# Editing a minibinder against a Polarella glacialis MYC/MYB N-terminal domain protein

The target is a transcription factor MYC/MYB N-terminal domain-containing protein from Polarella glacialis, possibly a single domain of it. Its site comprises a short strand, the adjoining loops and helical turns, and the C-terminal stretch. All structures and binding effects described here are computed, not measured.

Target sequence: MAQADVEQACKESGACYAVYWGFDEAAKVLKPMAHFNPAERIAAVKAKTGKDDLFTTESYKFTMKPGEGSVGRTYASGEPSFFQDVDALPQDSFLRKDIAKQFGIVSIAMKPFGKGVLEVGSAVKWDVCDWASSQC

Starting binder, 93 residues: GRIRFYYPNFAGPRDAIERDLRRRFRDEGIRVRDLRARRDRDRVYVEFSMPYPRNPSRRERRAVRDRQRRAARVIKDIARELDRRERRRRRRR

Predicted structure:
């Protein structure tokens, strides 16, 4: 269901990854349910770290309640969001600061999608994100 | 609908940053809502929202993109001005 959507979001935005955060009705949290990394991103991270870990795969360790963190706030508001530099946000506003810094993620954009949130991010600082303003 | 933006790394007092941004957005004809400057340690980040049509035409998408780019330019200009002001203040110490 969401795999084609994360691939398309990454392609359309020029991001280095995409994640779909689905809402788990039983647990009442958002959690990653699909993700995509371009091959060049995977290779670059592997070359730098010597490991297969990625910002996307490490994100599976996180869940977000509605209103919690960047993902939870985007879900609760129903509004797309653009964060120019997540390292500069408070920890309680962006729960994945440590792994974002570890993997060099700078800008993130999110939008409501289906029953969850579709996220893309970049290792290069964006001034704007046209993808975030496209169809919700 | 609306799109929410978060731009970090402003130097100086939170209230002055808010005031300067509101004035500059107004002068540029850029409509924003819920503009807030918030402090994180020794830096400030700014959040605000801008409207967009729910099902925009191609022309409407271009207009939204252009407005967002103009807003981003205002953000960059004010951030640079405040950085220069802060560097001058620290050198006098």
């Amino acid at each position: 269901m969401a795999q084609a959507d994360v691939e398309q979001a990454c392609k359309e935005s020029g991001a280095c990854y995409a994640v779909y955060w689905g809402f788990d009705e039983a647990a009442k949290v958002l959690k990653p349910m699909a993700h995509f990394n371009p091959a060049e991103r995977i290779a670059a991270v592997k070359a730098k770290t010597g490991k297969d870990d990625l910002f996307t795969t490490e994100s599976y360790k996180f869940t977000m309640k509605p209103g919690e963190g960047s993902v939870g706030r985007t879900y609760a508001s129903g509004e797309p969001s653009f964060f120019q530099d997540v390292d500069a946000l408070p920890q309680d506003s962006f729960l994945r600061k440590d792994i974002a810094k570890q993997f060099g993620i700078v800008s993130i954009a999110m939008k409501p999608f289906g029953k969850g949130v579709l996220e893309v991010g970049s290792a290069v600082k964006w001034d704007v994100c046209d993808w975030a303003s496209s169809q919700c | 609908g609306r799109i929410r933006f978060y731009y970090p790394n402003f130097a100086g007092p939170r209230d002055a940053i808010e005031r300067d941004l509101r004035r500059r957005f107004r002068d540029e004809g850029i409509r924003v809502r819920d503009l807030r400057a918030r402090r994180d340690r020794d830096r400030v980040y700014v959040e605000f929202s801008m409207p967009y049509p729910r099902n925009p035409s191609r022309r409407e998408r271009r207009a939204v993109r252009d407005r967002q780019r103009r807003a981003a330019r205002v953000i960059k200009d004010i951030a640079r001005e405040l950085d220069r002001r802060e560097r001058r203040r620290r050198r006098r110490r």

The binder's first strand pairs with the target's strand around Phe82, while its second helix lies against target Asp127, Val128 and Asp130. Each mutant is compared with the parent sequence, the best design up to that point. Edits always refer to binder residues.

## 1. Pro8→Asn

With Pro8→Asn, predicted binding holds about steady. In the first strand, proline rests against target Asp85 and Ala88, whereas asparagine only grazes that area. Binder Tyr52 gains a hydrogen bond to the backbone of target Ser133. The proline contacts appear dispensable, but the edit is not kept.

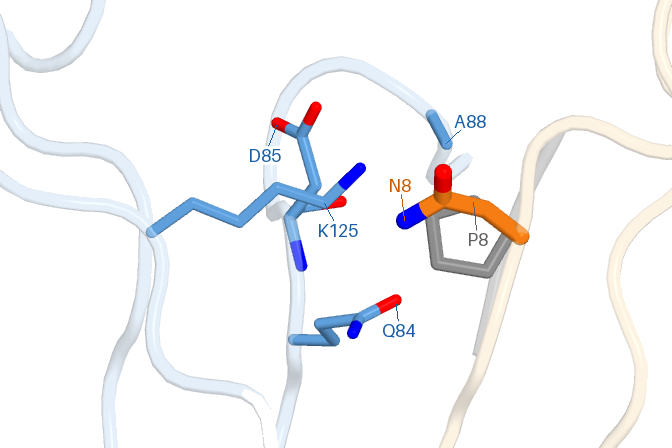
Pro8→Asn beside target Gln84, Asp85, Ala88 and Lys125, with the old side chain gray, the new one orange and target residues blue. These views use one predicted model apiece and draw its polar contacts as dashes; the discussion ignores those that don't recur across predictions.

## 2. Gly1→Met and Ala79→Gly

Consider Gly1→Met with Ala79→Gly. The pair is predicted to hurt binding severely, leaving no reliable bound structure. Neither original residue holds a steady target contact, so the contacts offer no explanation. Glycine may destabilize the second helix, but its effect is not isolated.

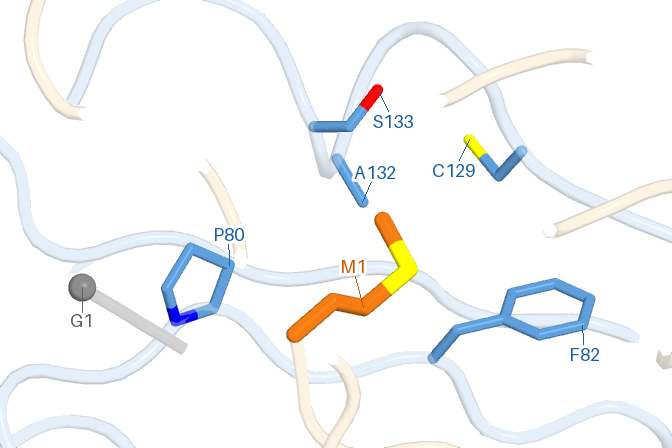
Gly1→Met overlaid on the parent pose, near target Pro80, Phe82 and Ser133.

## 3. Ala72→Lys

Once Ala72→Lys is introduced, the modelled interaction weakens sharply. This second-helix alanine sits against target Asp127. Lysine forms a salt bridge to that residue and reaches target Gln84, but binder Val-sized space is exceeded at a cost: binder Tyr6 loses its backbone hydrogen bond to Gln84, and binder Tyr7 and Ile3 leave target Phe82 and Ser133, respectively. The long side chain probably disturbs the strand pairing, outweighing the new charge pair.

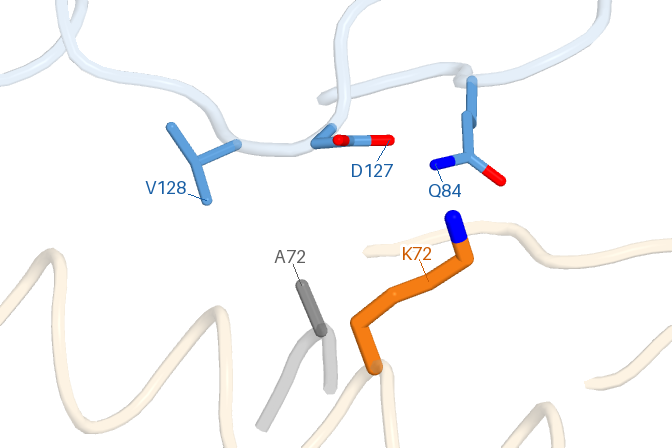
Ala72→Lys with target Gln84, Asp127 and Val128.

## 4. Tyr52→Phe

The Tyr52→Phe mutant is computed to be roughly equivalent to the parent sequence. Without its hydroxyl, this third-strand ring trades contact with target Pro80 and Cys136 for contact with Ser133. The hydroxyl seems to matter little here, and tyrosine stays.

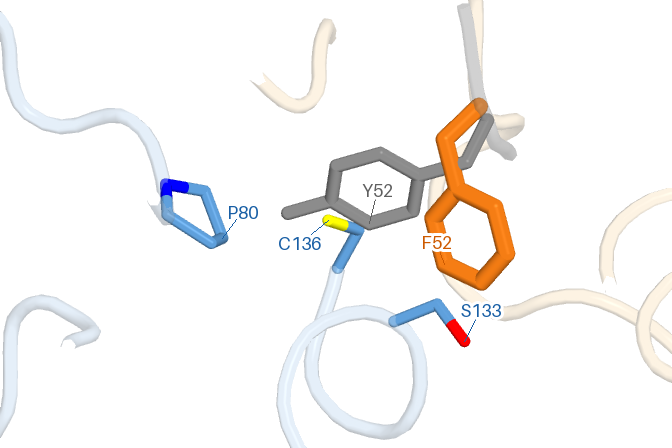
Tyr52→Phe with target Pro80, Ser133 and Cys136.

## 5. Arg4→Ser and Lys76→Asn

Following Arg4→Ser and Lys76→Asn, predicted binding is greatly reduced, and no dependable pose emerges. In the parent sequence, first-strand Arg4 forms a salt bridge with target Glu79, and second-helix Lys76 forms one with target Asp127. Short, neutral replacements cannot pair with these acids in the same way, although either edit could be responsible.

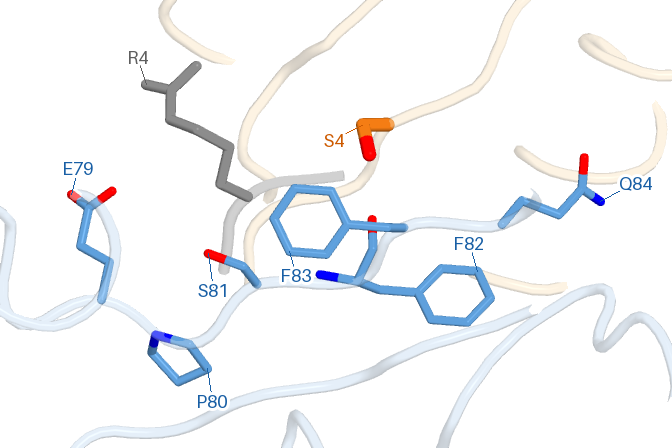
Arg4→Ser overlaid on the parent pose, along target Glu79 to Gln84.

## 6. Arg4→Gly and Lys76→Ala

With Arg4→Gly and Lys76→Ala, predicted binding weakens drastically, again without a credible complex. The same positive charges are removed. Glycine may also loosen the strand where Arg4 makes backbone hydrogen bonds to target Pro80 and Phe82.

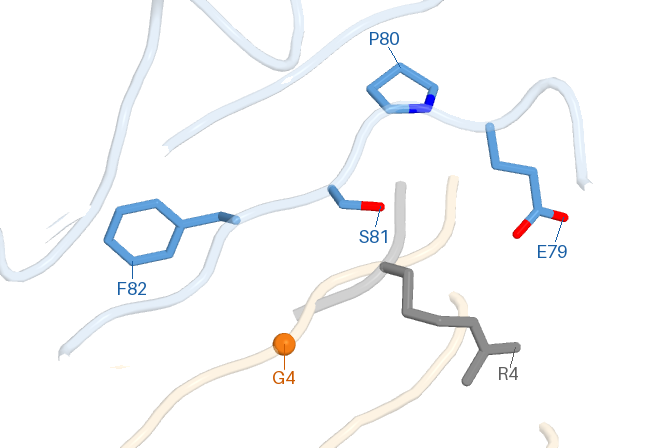
Arg4→Gly overlaid on the parent pose, along target Glu79 to Phe82.

## 7. Tyr6→Val, Pro8→Asn and Asp20→Glu

Consider Tyr6→Val, Pro8→Asn and Asp20→Glu. Together they are expected to hurt binding badly, and the binder cannot be placed with confidence. Tyr6 normally makes backbone hydrogen bonds to target Phe82 and Gln84 and leans on Phe83, while first-helix Asp20 has no steady target contact. Pro8→Asn is tolerated alone, which points to the other edits or to the combination.

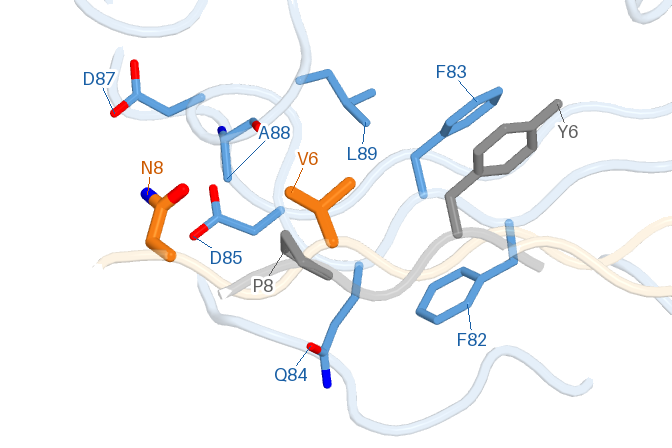
Tyr6→Val and Pro8→Asn overlaid on the parent pose, near target Phe83, Gln84, Asp85 and Ala88.

## 8. Tyr6→Phe, Arg69→Tyr and Lys76→Trp

Once Tyr6→Phe, Arg69→Tyr and Lys76→Trp are introduced, the predicted interaction weakens greatly and yields no trustworthy pose. Binder Arg69 ordinarily lies against target Val128 and forms a salt bridge with Asp130, as Lys76 does with Asp127. Bulky, uncharged rings plausibly suit this acidic patch poorly, though the strand edit may contribute.

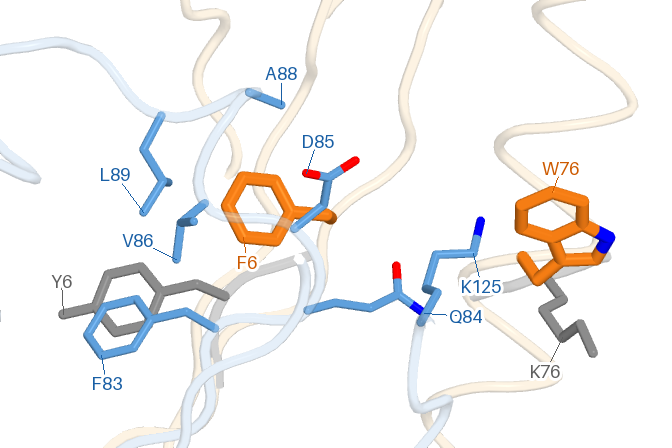
Tyr6→Phe and Lys76→Trp overlaid on the parent pose, near target Phe83, Gln84 and Lys125.

## 9. Arg2→Glu, Tyr6→Ser and Tyr45→Phe

The mutant carrying Arg2→Glu, Tyr6→Ser and Tyr45→Phe is computed to be far worse than the parent sequence. Ser6 preserves the strand pairing and still touches target Phe83. Third-strand Phe45 keeps target Pro90 but loses Leu89. Glu2 makes a backbone hydrogen bond to target Glu79, yet puts a negative charge where arginine lay against that acid. Repulsion and reduced nonpolar contact are both possible causes.

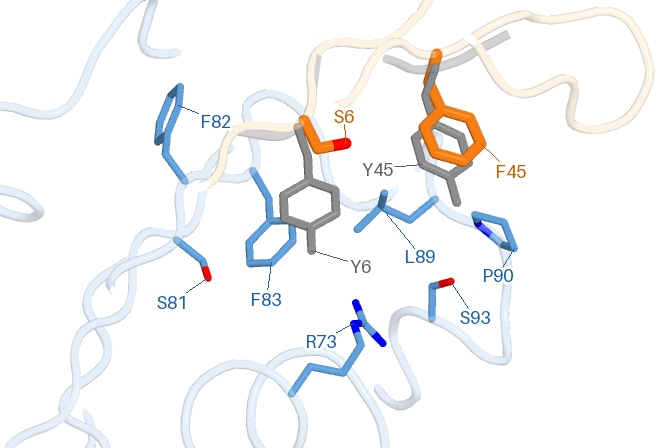
Tyr6→Ser and Tyr45→Phe with target Phe83, Leu89 and Pro90.

## 10. Arg2→Lys, Ile3→Arg and Pro8→Val

Following Arg2→Lys, Ile3→Arg and Pro8→Val, modelled binding is reduced. These first-strand positions originally contact target Glu79, Pro80 with Ser133, and Asp85 with Ala88, respectively, but each replacement only brushes the target. Binder Tyr52 also leaves target Pro80. Charged arginine may be a poor substitute for isoleucine against a proline ring.

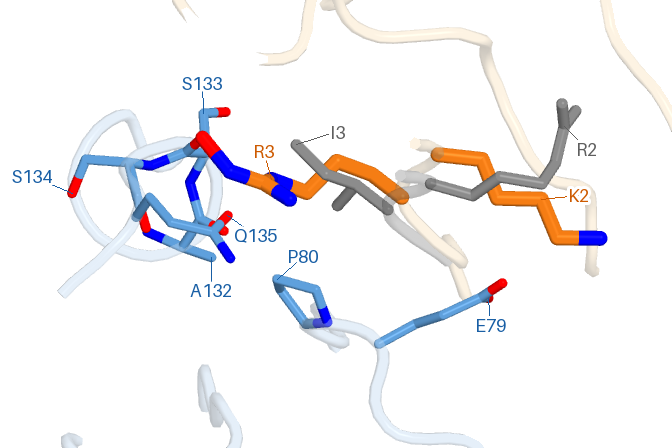
Ile3→Arg and Arg2→Lys with target Glu79, Pro80, Ala132 and Ser133.

## 11. Tyr6→Ile and Tyr7→Leu

With Tyr6→Ile and Tyr7→Leu, predicted binding weakens markedly, and no convincing complex forms. Both rings leave the middle of the paired strand. Binder Tyr7 lies against target Phe82 and Gln84 and hydrogen-bonds to the backbone of Asp127. Leucine has no hydroxyl for such a bond, which may account for part of the loss.

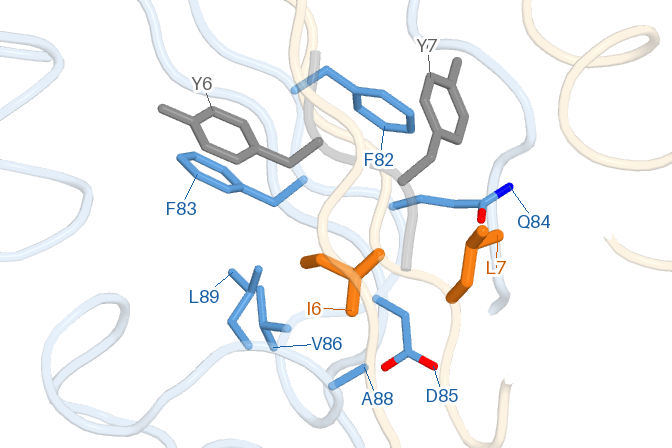
Tyr6→Ile and Tyr7→Leu overlaid on the parent pose, near target Phe82, Phe83 and Gln84.

## 12. Arg4→Asn, Tyr6→Phe and Tyr45→Ile

Consider Arg4→Asn, Tyr6→Phe and Tyr45→Ile. This combination is predicted to hurt binding. The strand pairing survives, Phe6 still meets target Phe83, and Ile45 still meets target Leu89 and Pro90. Asn4 touches target Ser81 and exchanges the salt bridge to Glu79 for a hydrogen bond. Binder Tyr52 shifts from target Pro80 to the Ser133 backbone. These modest changes single out no cause.

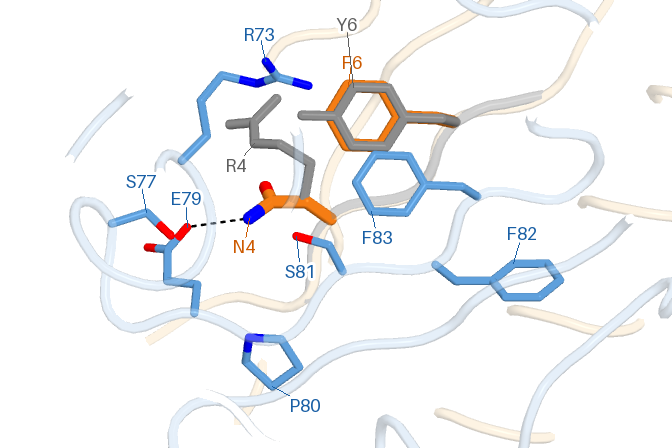
Tyr6→Phe and Arg4→Asn with target Glu79, Ser81 and Phe83.

## 13. Phe5→Leu, Asp40→His and Arg65→Gln

Once Phe5→Leu, Asp40→His and Arg65→Gln are introduced, the predicted interaction strengthens. Each position keeps its target partner: Phe82 for first-strand Leu5, Pro90 for second-strand His40, and Asp130 for second-helix Gln65. Binder Arg2 loses contact with target Glu79. A histidine ring may suit the nonpolar proline better than a carboxylate does, but no edit can be credited individually. This mutant becomes the parent sequence.

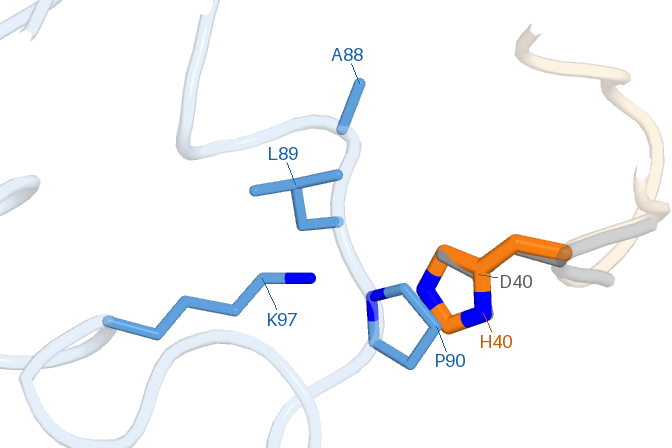
Asp40→His with target Ala88, Leu89, Pro90 and Lys97.

## 14. Arg31→Glu

The Arg31→Glu mutant is computed to be better than the parent sequence. This loop position has no steady target contact before or after. Elsewhere, binder Pro8 gains contact with target Gln84, and binder Arg61 with target Ser134. The effect is presumably indirect, perhaps through less charge repulsion within the arginine-rich binder. The edit is carried forward.

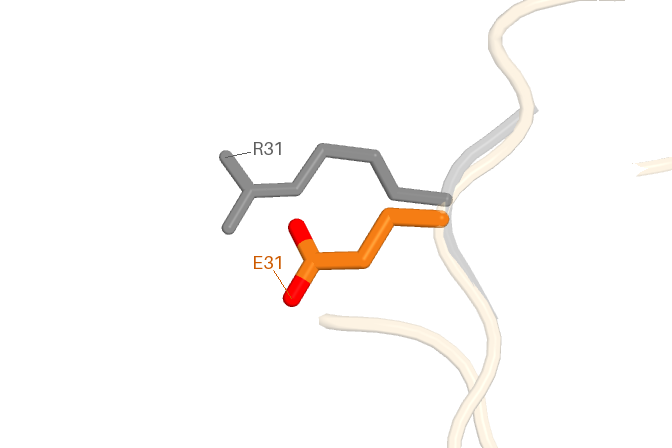
Arg31→Glu, with no target residue close enough to be drawn.

## 15. Ile3→Leu and Tyr6→Val

Following Ile3→Leu and Tyr6→Val, predicted binding is enhanced. Leu3 keeps the parent's contacts with target Pro80 and Ala132 but releases Ser133. Val6 retains the backbone pairing and the contact with target Phe83. Binder Arg2, Arg4 and Gln68 pick up target Glu79, Ser81 and Val128, respectively. Valine favors strands, but it also appears in the much weaker mutant 7, so any benefit seems to depend on context. Both edits enter the parent sequence.

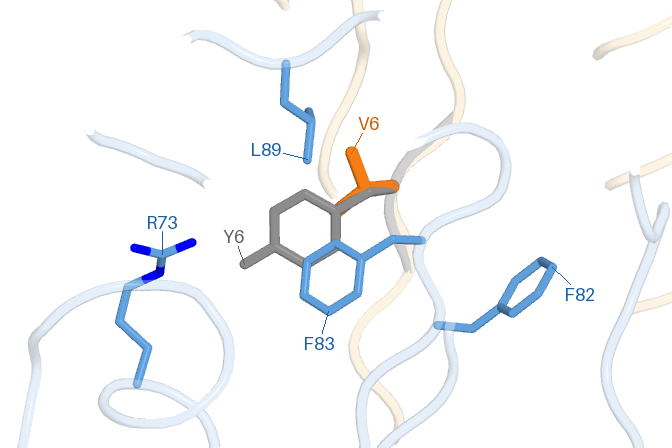
Tyr6→Val with target Arg73, Phe82, Phe83 and Leu89.

## 16. Arg4→Val and Arg43→Asn

With Arg4→Val and Arg43→Asn, predicted binding weakens. Val4 reproduces arginine's backbone hydrogen bonds to target Pro80 and Phe82 and its contact with Ser81. Arg4 no longer forms a salt bridge in this parent. Third-strand Asn43 just skims target Ala88, where arginine had no steady contact. The contacts do not explain the decline, and neither edit is kept.

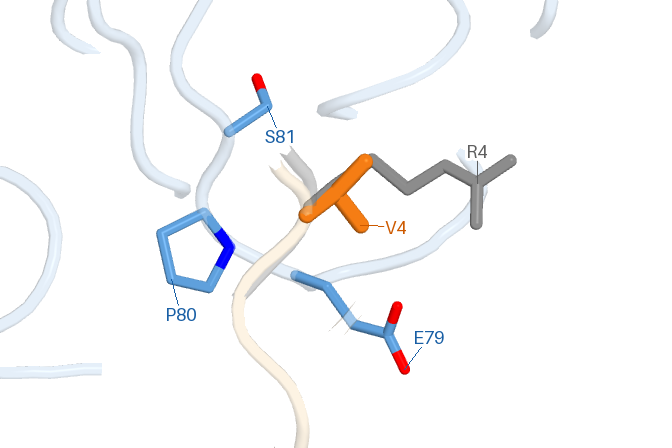
Arg4→Val with target Glu79, Pro80 and Ser81.

## What the predictions favor

The best design is mutant 15, which combines Ile3→Leu, Phe5→Leu, Tyr6→Val, Arg31→Glu, Asp40→His and Arg65→Gln. It is predicted to bind far better than the starting binder, with a confidently modelled interface.

Final sequence: GRLRLVYPNFAGPRDAIERDLRRRFRDEGIEVRDLRARRHRDRVYVEFSMPYPRNPSRRERRAVQDRQRRAARVIKDIARELDRRERRRRRRR

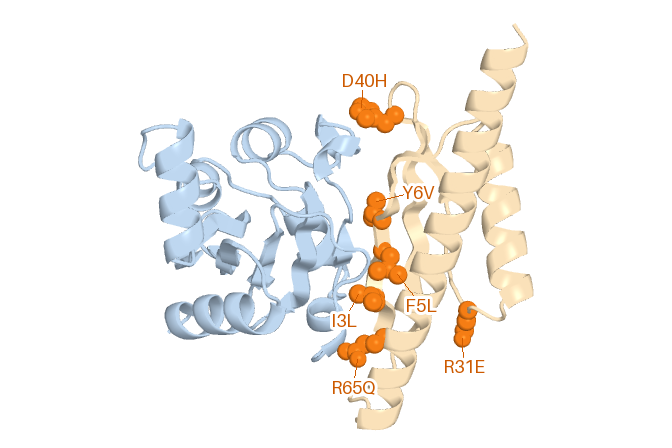
The whole final complex, with the target pale blue, the binder pale orange and side chains that differ from the start as orange spheres.

The predictions favor a binder strand whose positions 4 and 6 pair through the backbone with target Pro80, Phe82 and Gln84. Nonpolar side chains suit binder positions 3, 5 and 6, which face target Pro80, Phe82 and Phe83, and these need not be aromatic. Binder Tyr7 links this strand to the backbone of target Asp127. Binder His40 and Tyr45 cover target Leu89 and Pro90, with His40 also hydrogen-bonding to target Lys97 in the final model.

On the second helix, the models favor positive charge at Arg69 and Lys76, opposite target Asp130 and Asp127, and a small residue at position 72. Asparagine at binder position 8 and phenylalanine at 52 are each tolerated, while glutamate helps at 31, away from the interface.

The clearest edit to avoid is lysine at binder position 72. Every mutant replacing binder Arg4, Tyr7, Tyr45, Arg69 or Lys76 is also predicted to bind less well, although always alongside other edits, so keeping these residues is the cautious choice.